The target was the ribonuclease P protein component from Flavobacteriales: MFSRTPNEITRLKSKKAIELLFAEGVHIRKKPLKLVYRADEYETLALGFGVSKRLFPKAVDRNRIKRLMREQFKQLRCQEDYSVFFGVGYFVFEGKELPSLLELKEPMTFLVSKWSTAEEAP

The starting binder was this nanobody, numbered sequentially along its chain: QVQLVESGGGLVQAGGSLRLSCAASGIDARRDLVAWYRQDPGKQRALVARIFGRDRIDYDDSVKGRFTISRDNAKNTVHLQMNSLKPEDTAVYYCNAFDLNKQKDYWGQGTQVTVSS

Predicted structure:
């Protein structure tokens, strides 16, 4: 009964899709994270994660940060309040130092709460 | 199921006007990228005009000032107003829409525009 999981998460990969999202989406921040999102998709959740090459020139560091953001999002999604919502979102890490998973928890929670609540608005 | 249906093509004399319409279903053309392309025989489709998001409109240089792309939000349709038509505007015109969430392009079947001297 309580083993529901959200519908499939797809990866936001297309340059055209990311460009359109940044042009049309809602931009919100909670340091060290930024989220650009568009709510009101009926079936899917598409996600992308970005890290500045200027601040983190080594790919291994950028990939580590992306993995941490994805992991933190996944942990939130296991909570009932965030298990079912839809749309397109792109998270950007804007911090200057490598984060821990724990450091991302509160900012990710704030951003996801704003995004999931927007899906319920008229 | 996404469907794009073009209409409004036909034969017209040079200097005349046509209005192409593209009725969209299964996709929200009001918010996504919509465009018109043309295809000459043996060539790849070429961009004529597009609406990128809310307020960015791009035109091919050859049609600037003569063609106008627009959306009708109430009817979920896209239009191409074609004025001062020239014989070189003769082509098959295709409606294109890009679905942000699915990251996918959709195409109509095309409508023929023929401009006679």
């Amino acid at each position: 009964m309580f083993s529901r999981t959200p519908n499939e998460i797809t990866r936001l990969k297309s340059k055209k899709a990311i460009e359109l999202l940044f042009a049309e989406g809602v931009h919100i921040r909670k340091k060290p994270l930024k989220l650009v999102y568009r709510a009101d998709e009926y079936e899917t959740l598409a996600l992308g994660f970005g890290v500045s090459k200027r601040l983190f020139p080594k790919a291994v560091d950028r990939n580590r940060i992306k993995r941490l953001m994805r992991e933190q999002f996944k942990q939130l999604r296991c909570q009932e309040d965030y298990s079912v919502f839809f749309g397109v979102g792109y998270f950007v890490f804007e911090g200057k130092e490598l984060p821990s998973l724990l450091e991302l928890k509160e900012p990710m929670t704030f951003l996801v709460s704003k995004w999931s609540t927007a899906e319920e608005a008229p | 199921q996404v469907q794009l249906v073009e209409s409004g093509g036909g034969l017209v004399q040079a200097g005349g006007s046509l209005r192409l319409s593209c009725a969209a279903s299964g996709i929200d053309a009001r918010r996504d990228l919509v465009a018109w392309y043309r295809q000459d025989p043996g060539k790849q489709r070429a961009l004529v005009a597009r609406i990128f998001g809310r307020d960015r409109i791009d035109y091919d240089d050859s049609v600037k000032g003569r063609f106008t792309i627009s959306r009708d939000n109430a009817k979920n349709t896209v239009h191409l107003q074609m004025n001062s038509l020239k014989p070189e505007d003769t082509a098959v015109y295709y409606c294109n829409a890009f679905d942000l969430n699915k990251q996918k392009d959709y195409w109509g079947q095309g409508t023929q525009v023929t401009v006679s001297s």

The site spanned the target's R11 to S14 loop, a helical face from K16 to E24, and the strand residues R38 and V88. All structures and binding outcomes here were predictions, with no experiment behind them. Mutations were always in the nanobody, and the partners they touched belonged to the target.

We begin with R31H+L100D. R31 had leaned against the like-charged R38, while L100 lay among A17, L20, L21 and R38. Predicted binding was far weaker. No reliable pose emerged, although a charge on that largely hydrophobic patch was a plausible culprit.

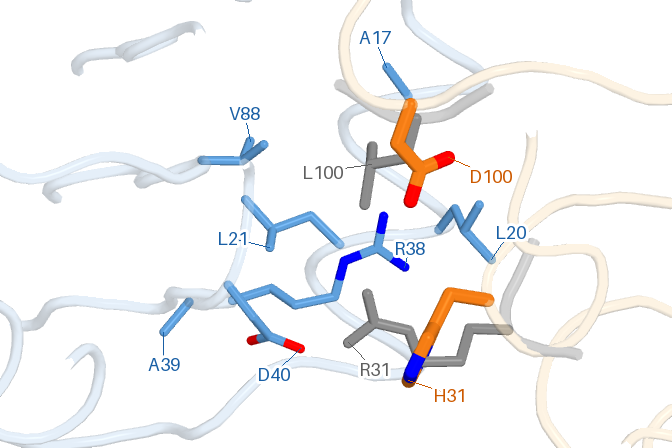
R31H+L100D overlaid on the earlier pose near L20, L21 and R38, with old side chains gray, new ones orange and target residues blue. The close-ups each come from a single predicted structure, whose polar contacts are dashed; some don't hold up in repeat predictions, and the text doesn't count them.

Next came G53P, at a CDR2 glycine that only grazed L20 and E24. Predicted affinity increased, making this the current lead. Proline rested against both residues, perhaps also stiffening the loop, and the binder's R50 gained a salt bridge to E19.

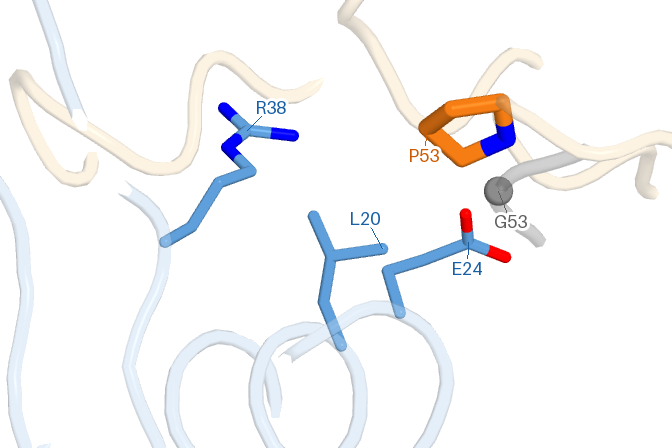
G53P near L20, E24 and R38, with the old binder overlaid on the new pose.

L100V+D105W shortened the leucine on the hydrophobic patch and replaced an aspartate paired with K16. The mutant was predicted to bind much more weakly. It could not be placed with confidence; lost hydrophobic reach or the lost charge pair might have been responsible.

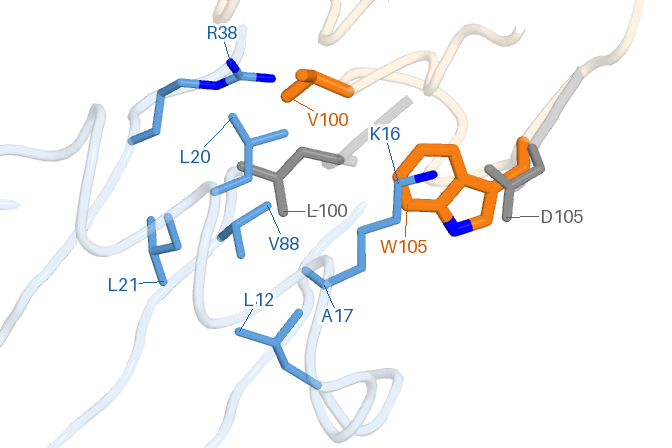
L100V+D105W overlaid on the earlier pose near K16, L20 and V88.

In R54G+F98L, the arginine had held E24 through a salt bridge and a backbone hydrogen bond, and the phenylalanine had covered K16, A17 and L20. Predicted affinity decreased sharply. Glycine made no lasting contact and leucine missed L20, so both may have loosened the grip on the helix.

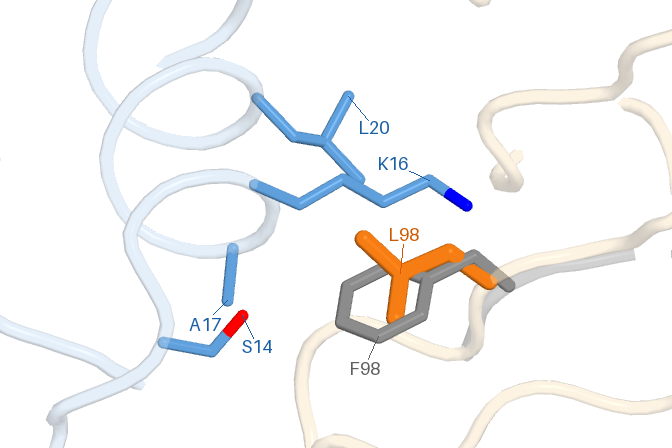
F98L beside K16, A17 and L20.

Then came R31L+D99S. R31 now formed salt bridges with D40 and E120 but remained near R38; D99 had no stable partner. Predicted binding was stronger, and this became the current lead. Neither new residue steadily touched the target, but the binder's D32 gained a hydrogen bond to Y42. Relieving repulsion from R38 may have helped, though the mutations were never separated.

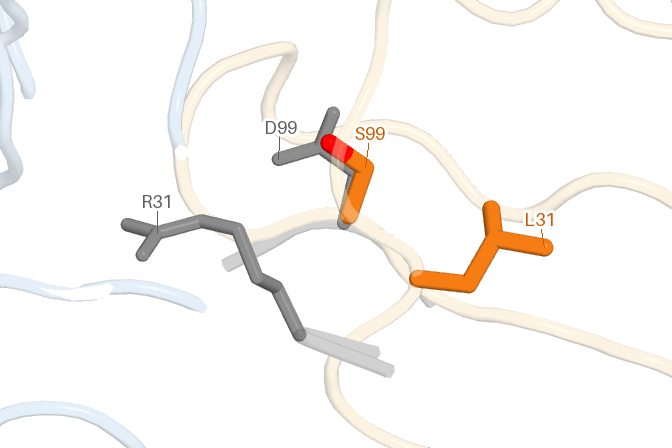
R31L+D99S, with the old binder overlaid on the new pose and no target residue close enough to draw.

L33I+L100F altered one leucine that skimmed K16 and L20 and another seated on A17, L20, L21 and V88. Predicted affinity fell steeply. Isoleucine met L20, while phenylalanine exchanged A17 for R38, suggesting that the ring fitted the patch poorly.

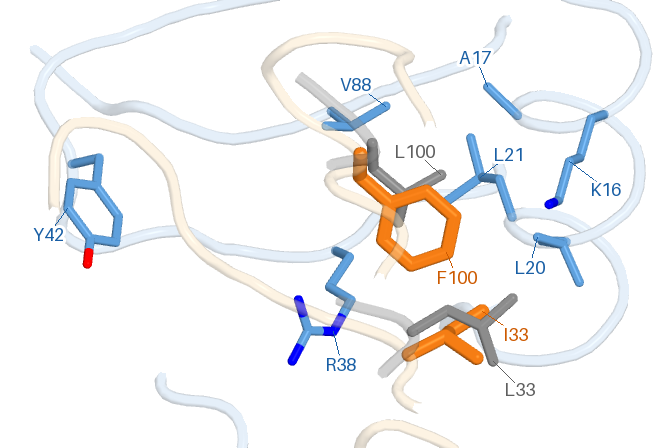
L33I+L100F near A17, L20, L21 and R38.

R30H+D32L replaced an arginine paired with D40 and an aspartate hydrogen-bonded to Y42. Binding was predicted to be far weaker. Neither replacement kept a steady contact, probably because this polar edge of the site called for charged partners.

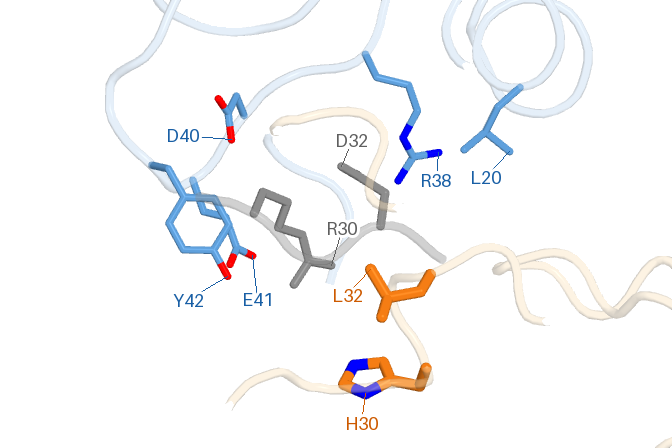
R30H+D32L near R38, D40 and Y42.

D28Y+L100D combined a change at the fringe, where D28 brushed E43, with another at the hydrophobic patch. Predicted affinity decreased greatly. Tyrosine found no steady partner, and in a shifted pose D100 bonded to R38 and Y42 but left A17, L21 and V88. The polar gains apparently could not repay the lost packing.

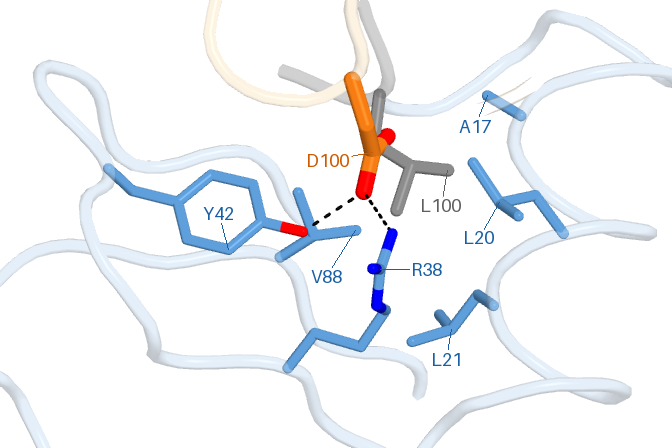
L100D near L20, L21, R38 and Y42.

F52Y added a hydroxyl to a ring lying against L20 and E24. Predicted binding was about the same. Tyrosine retained only E24, suggesting some latitude here.

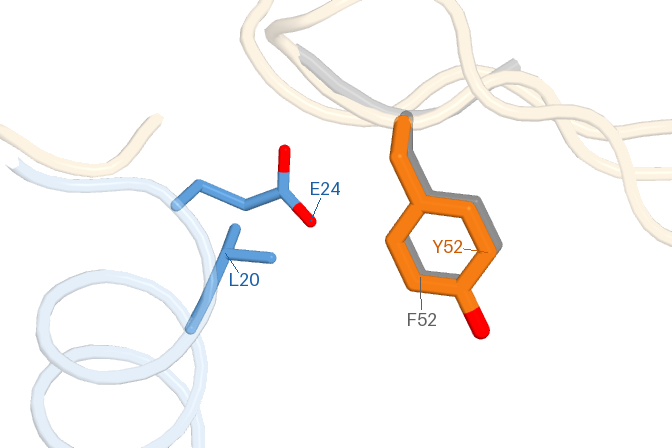
F52Y beside L20 and E24.

In D28E+P53R, the aspartate had scarcely reached E43 and the proline had rested on L20 and E24. This mutant was predicted to bind far more weakly. Glutamate merely brushed Y42, while arginine paired with E120 but pressed against R38, where repulsion may have outweighed the gain.

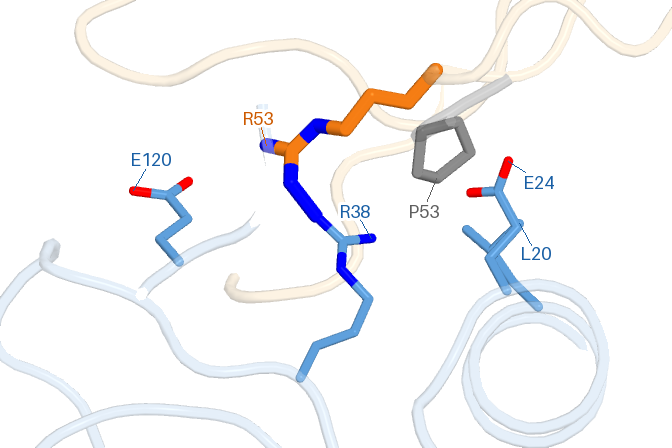
P53R near L20, E24, R38 and E120.

Q103K changed a glutamine that hydrogen-bonded to the backbone of R11, K13 and S14 and nestled against L12, S14 and A17. Predicted affinity dropped sharply. The pose moved, and lysine only grazed T10 and T44. An amide both donates and accepts hydrogen bonds, whereas lysine only donates, which likely left this basic loop without a suitable partner.

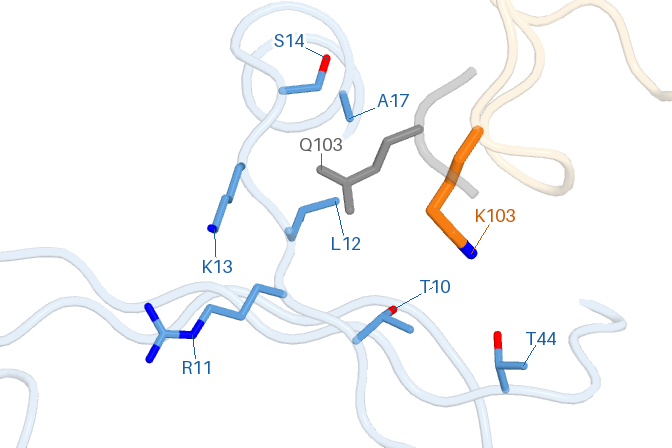
Q103K beside the loop from T10 to S14.

L33I+F52M revisited the leucine near K16 and L20 and the ring against L20 and E24. Predicted affinity was essentially unchanged. Isoleucine met L20, methionine made only glancing contact, and the binder's R30 reached E120. Tolerance of L33I here pointed to L100F as the likelier cause of their earlier joint loss.

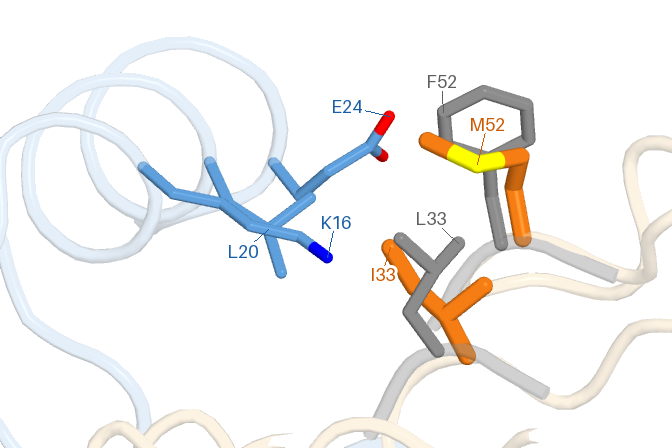
L33I+F52M near K16, L20 and E24.

P53G+K102R removed the proline from L20 and E24 and replaced a lysine that hardly touched T44. The mutant was predicted to bind more tightly and became the current lead. R102 formed a salt bridge with E43, glycine lay loosely near R38 and P122, and the binder's R50 paired with E24. The new charge pairs offered a plausible explanation, though neither mutation was tested alone in this background.

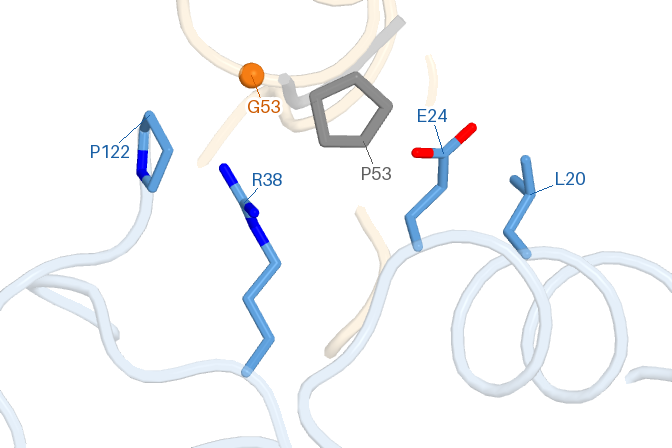
P53G near L20, E24, R38 and P122.

D32N neutralized an aspartate that now paired with R38 and hydrogen-bonded to Y42, despite the nearby D40. Predicted binding was much weaker. The pose shifted, asparagine went to L20 and E24, and the binder's R30 lost contacts with D40 and E41. Since the two side chains are similar in shape, the charge probably held this loop in place.

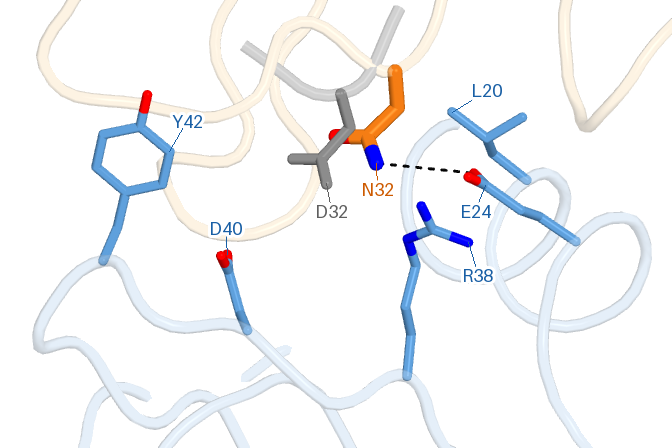
D32N near L20, E24, R38 and Y42.

D32N+N101H made that same change and also replaced an asparagine hydrogen-bonded to E43 and T44. Again, predicted affinity decreased greatly. Histidine kept T44 but lost E43, and N32 moved as before. D32N alone could account for this, leaving the histidine's effect uncertain.

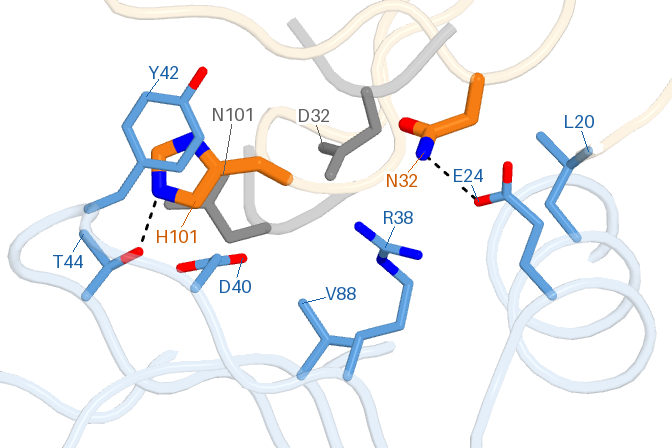
D32N+N101H near E24, R38, Y42 and T44.

L31R+L100I changed a leucine without a steady partner and the one touching A17, L20, R38 and V88. Predicted binding was weaker. Isoleucine kept those contacts and added L21, while arginine paired with E120 but crowded R38. The pose shifted and the binder's R30 left D40, so the returning positive charge was a reasonable suspect.

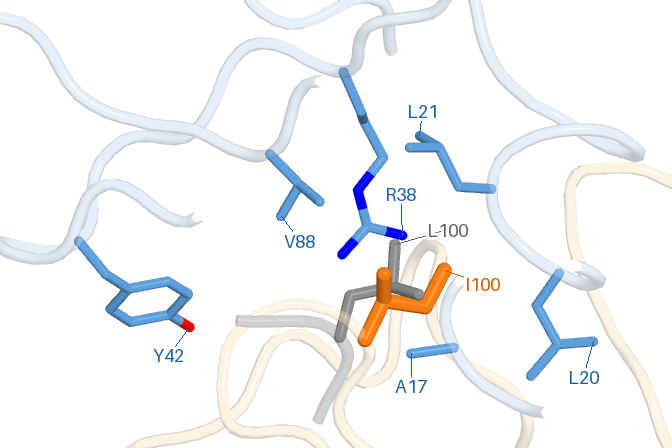
L100I near A17, L20, L21, R38 and V88.

D32F+R102K replaced the aspartate paired with R38 and the arginine paired with E43. The mutant was predicted to bind much more weakly. In an altered pose, phenylalanine just brushed L20 and lysine lay against Y42. Losing both salt bridges was the likely cost.

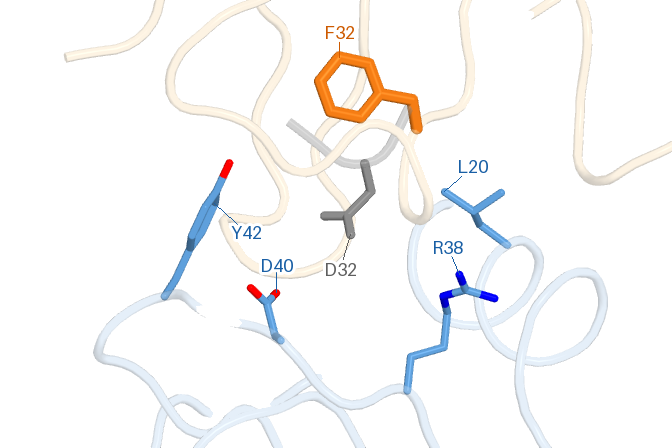
D32F near L20, R38, D40 and Y42.

The best design overall came from the P53G+K102R mutant and carried R31L+D99S+K102R relative to the start, with position 53 back at glycine. It had a confidently modelled interface and was predicted to bind far more tightly than the starting nanobody: QVQLVESGGGLVQAGGSLRLSCAASGIDARLDLVAWYRQDPGKQRALVARIFGRDRIDYDDSVKGRFTISRDNAKNTVHLQMNSLKPEDTAVYYCNAFSLNRQKDYWGQGTQVTVSS

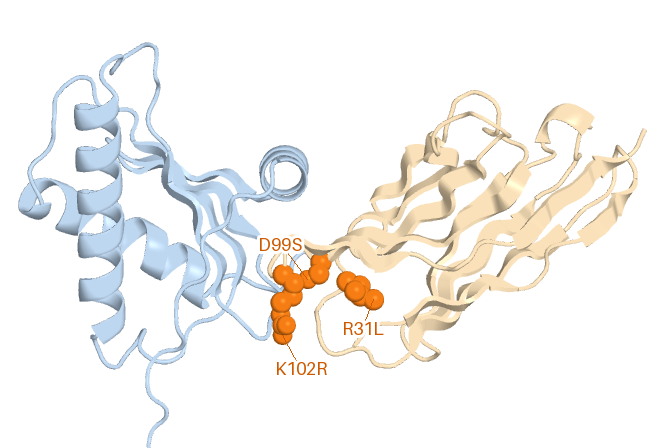
The final complex, with the target pale blue, the binder pale orange and side chains differing from the start as orange spheres.

So what did this target want? The predictions favored a hydrophobic center, with the binder's F98 and L100 covering the target's A17 and L20, surrounded by matched polar groups. The clearest preferences, from single mutations, were glutamine at 103 for the target's R11 to S14 backbone and aspartate at 32 for its R38 and Y42. Less directly, they favored arginines at binder positions 30 and 102 facing the target's acidic D40, E41 and E43, and aspartate at 105 facing its K16. The binder's N101 also bonded to target E43 and T44, and its R50 and R56 to target E24.

Binder positions 33 and 52 tolerated the similar residues tried, and both glycine and proline served at 53. The predictions argued against neutralizing the binder's D32, putting lysine at 103, or placing arginine at 31 or 53 beside the target's R38. Leucine remained the safest choice at 100, since every replacement, always accompanied by another mutation, came with weaker predicted binding.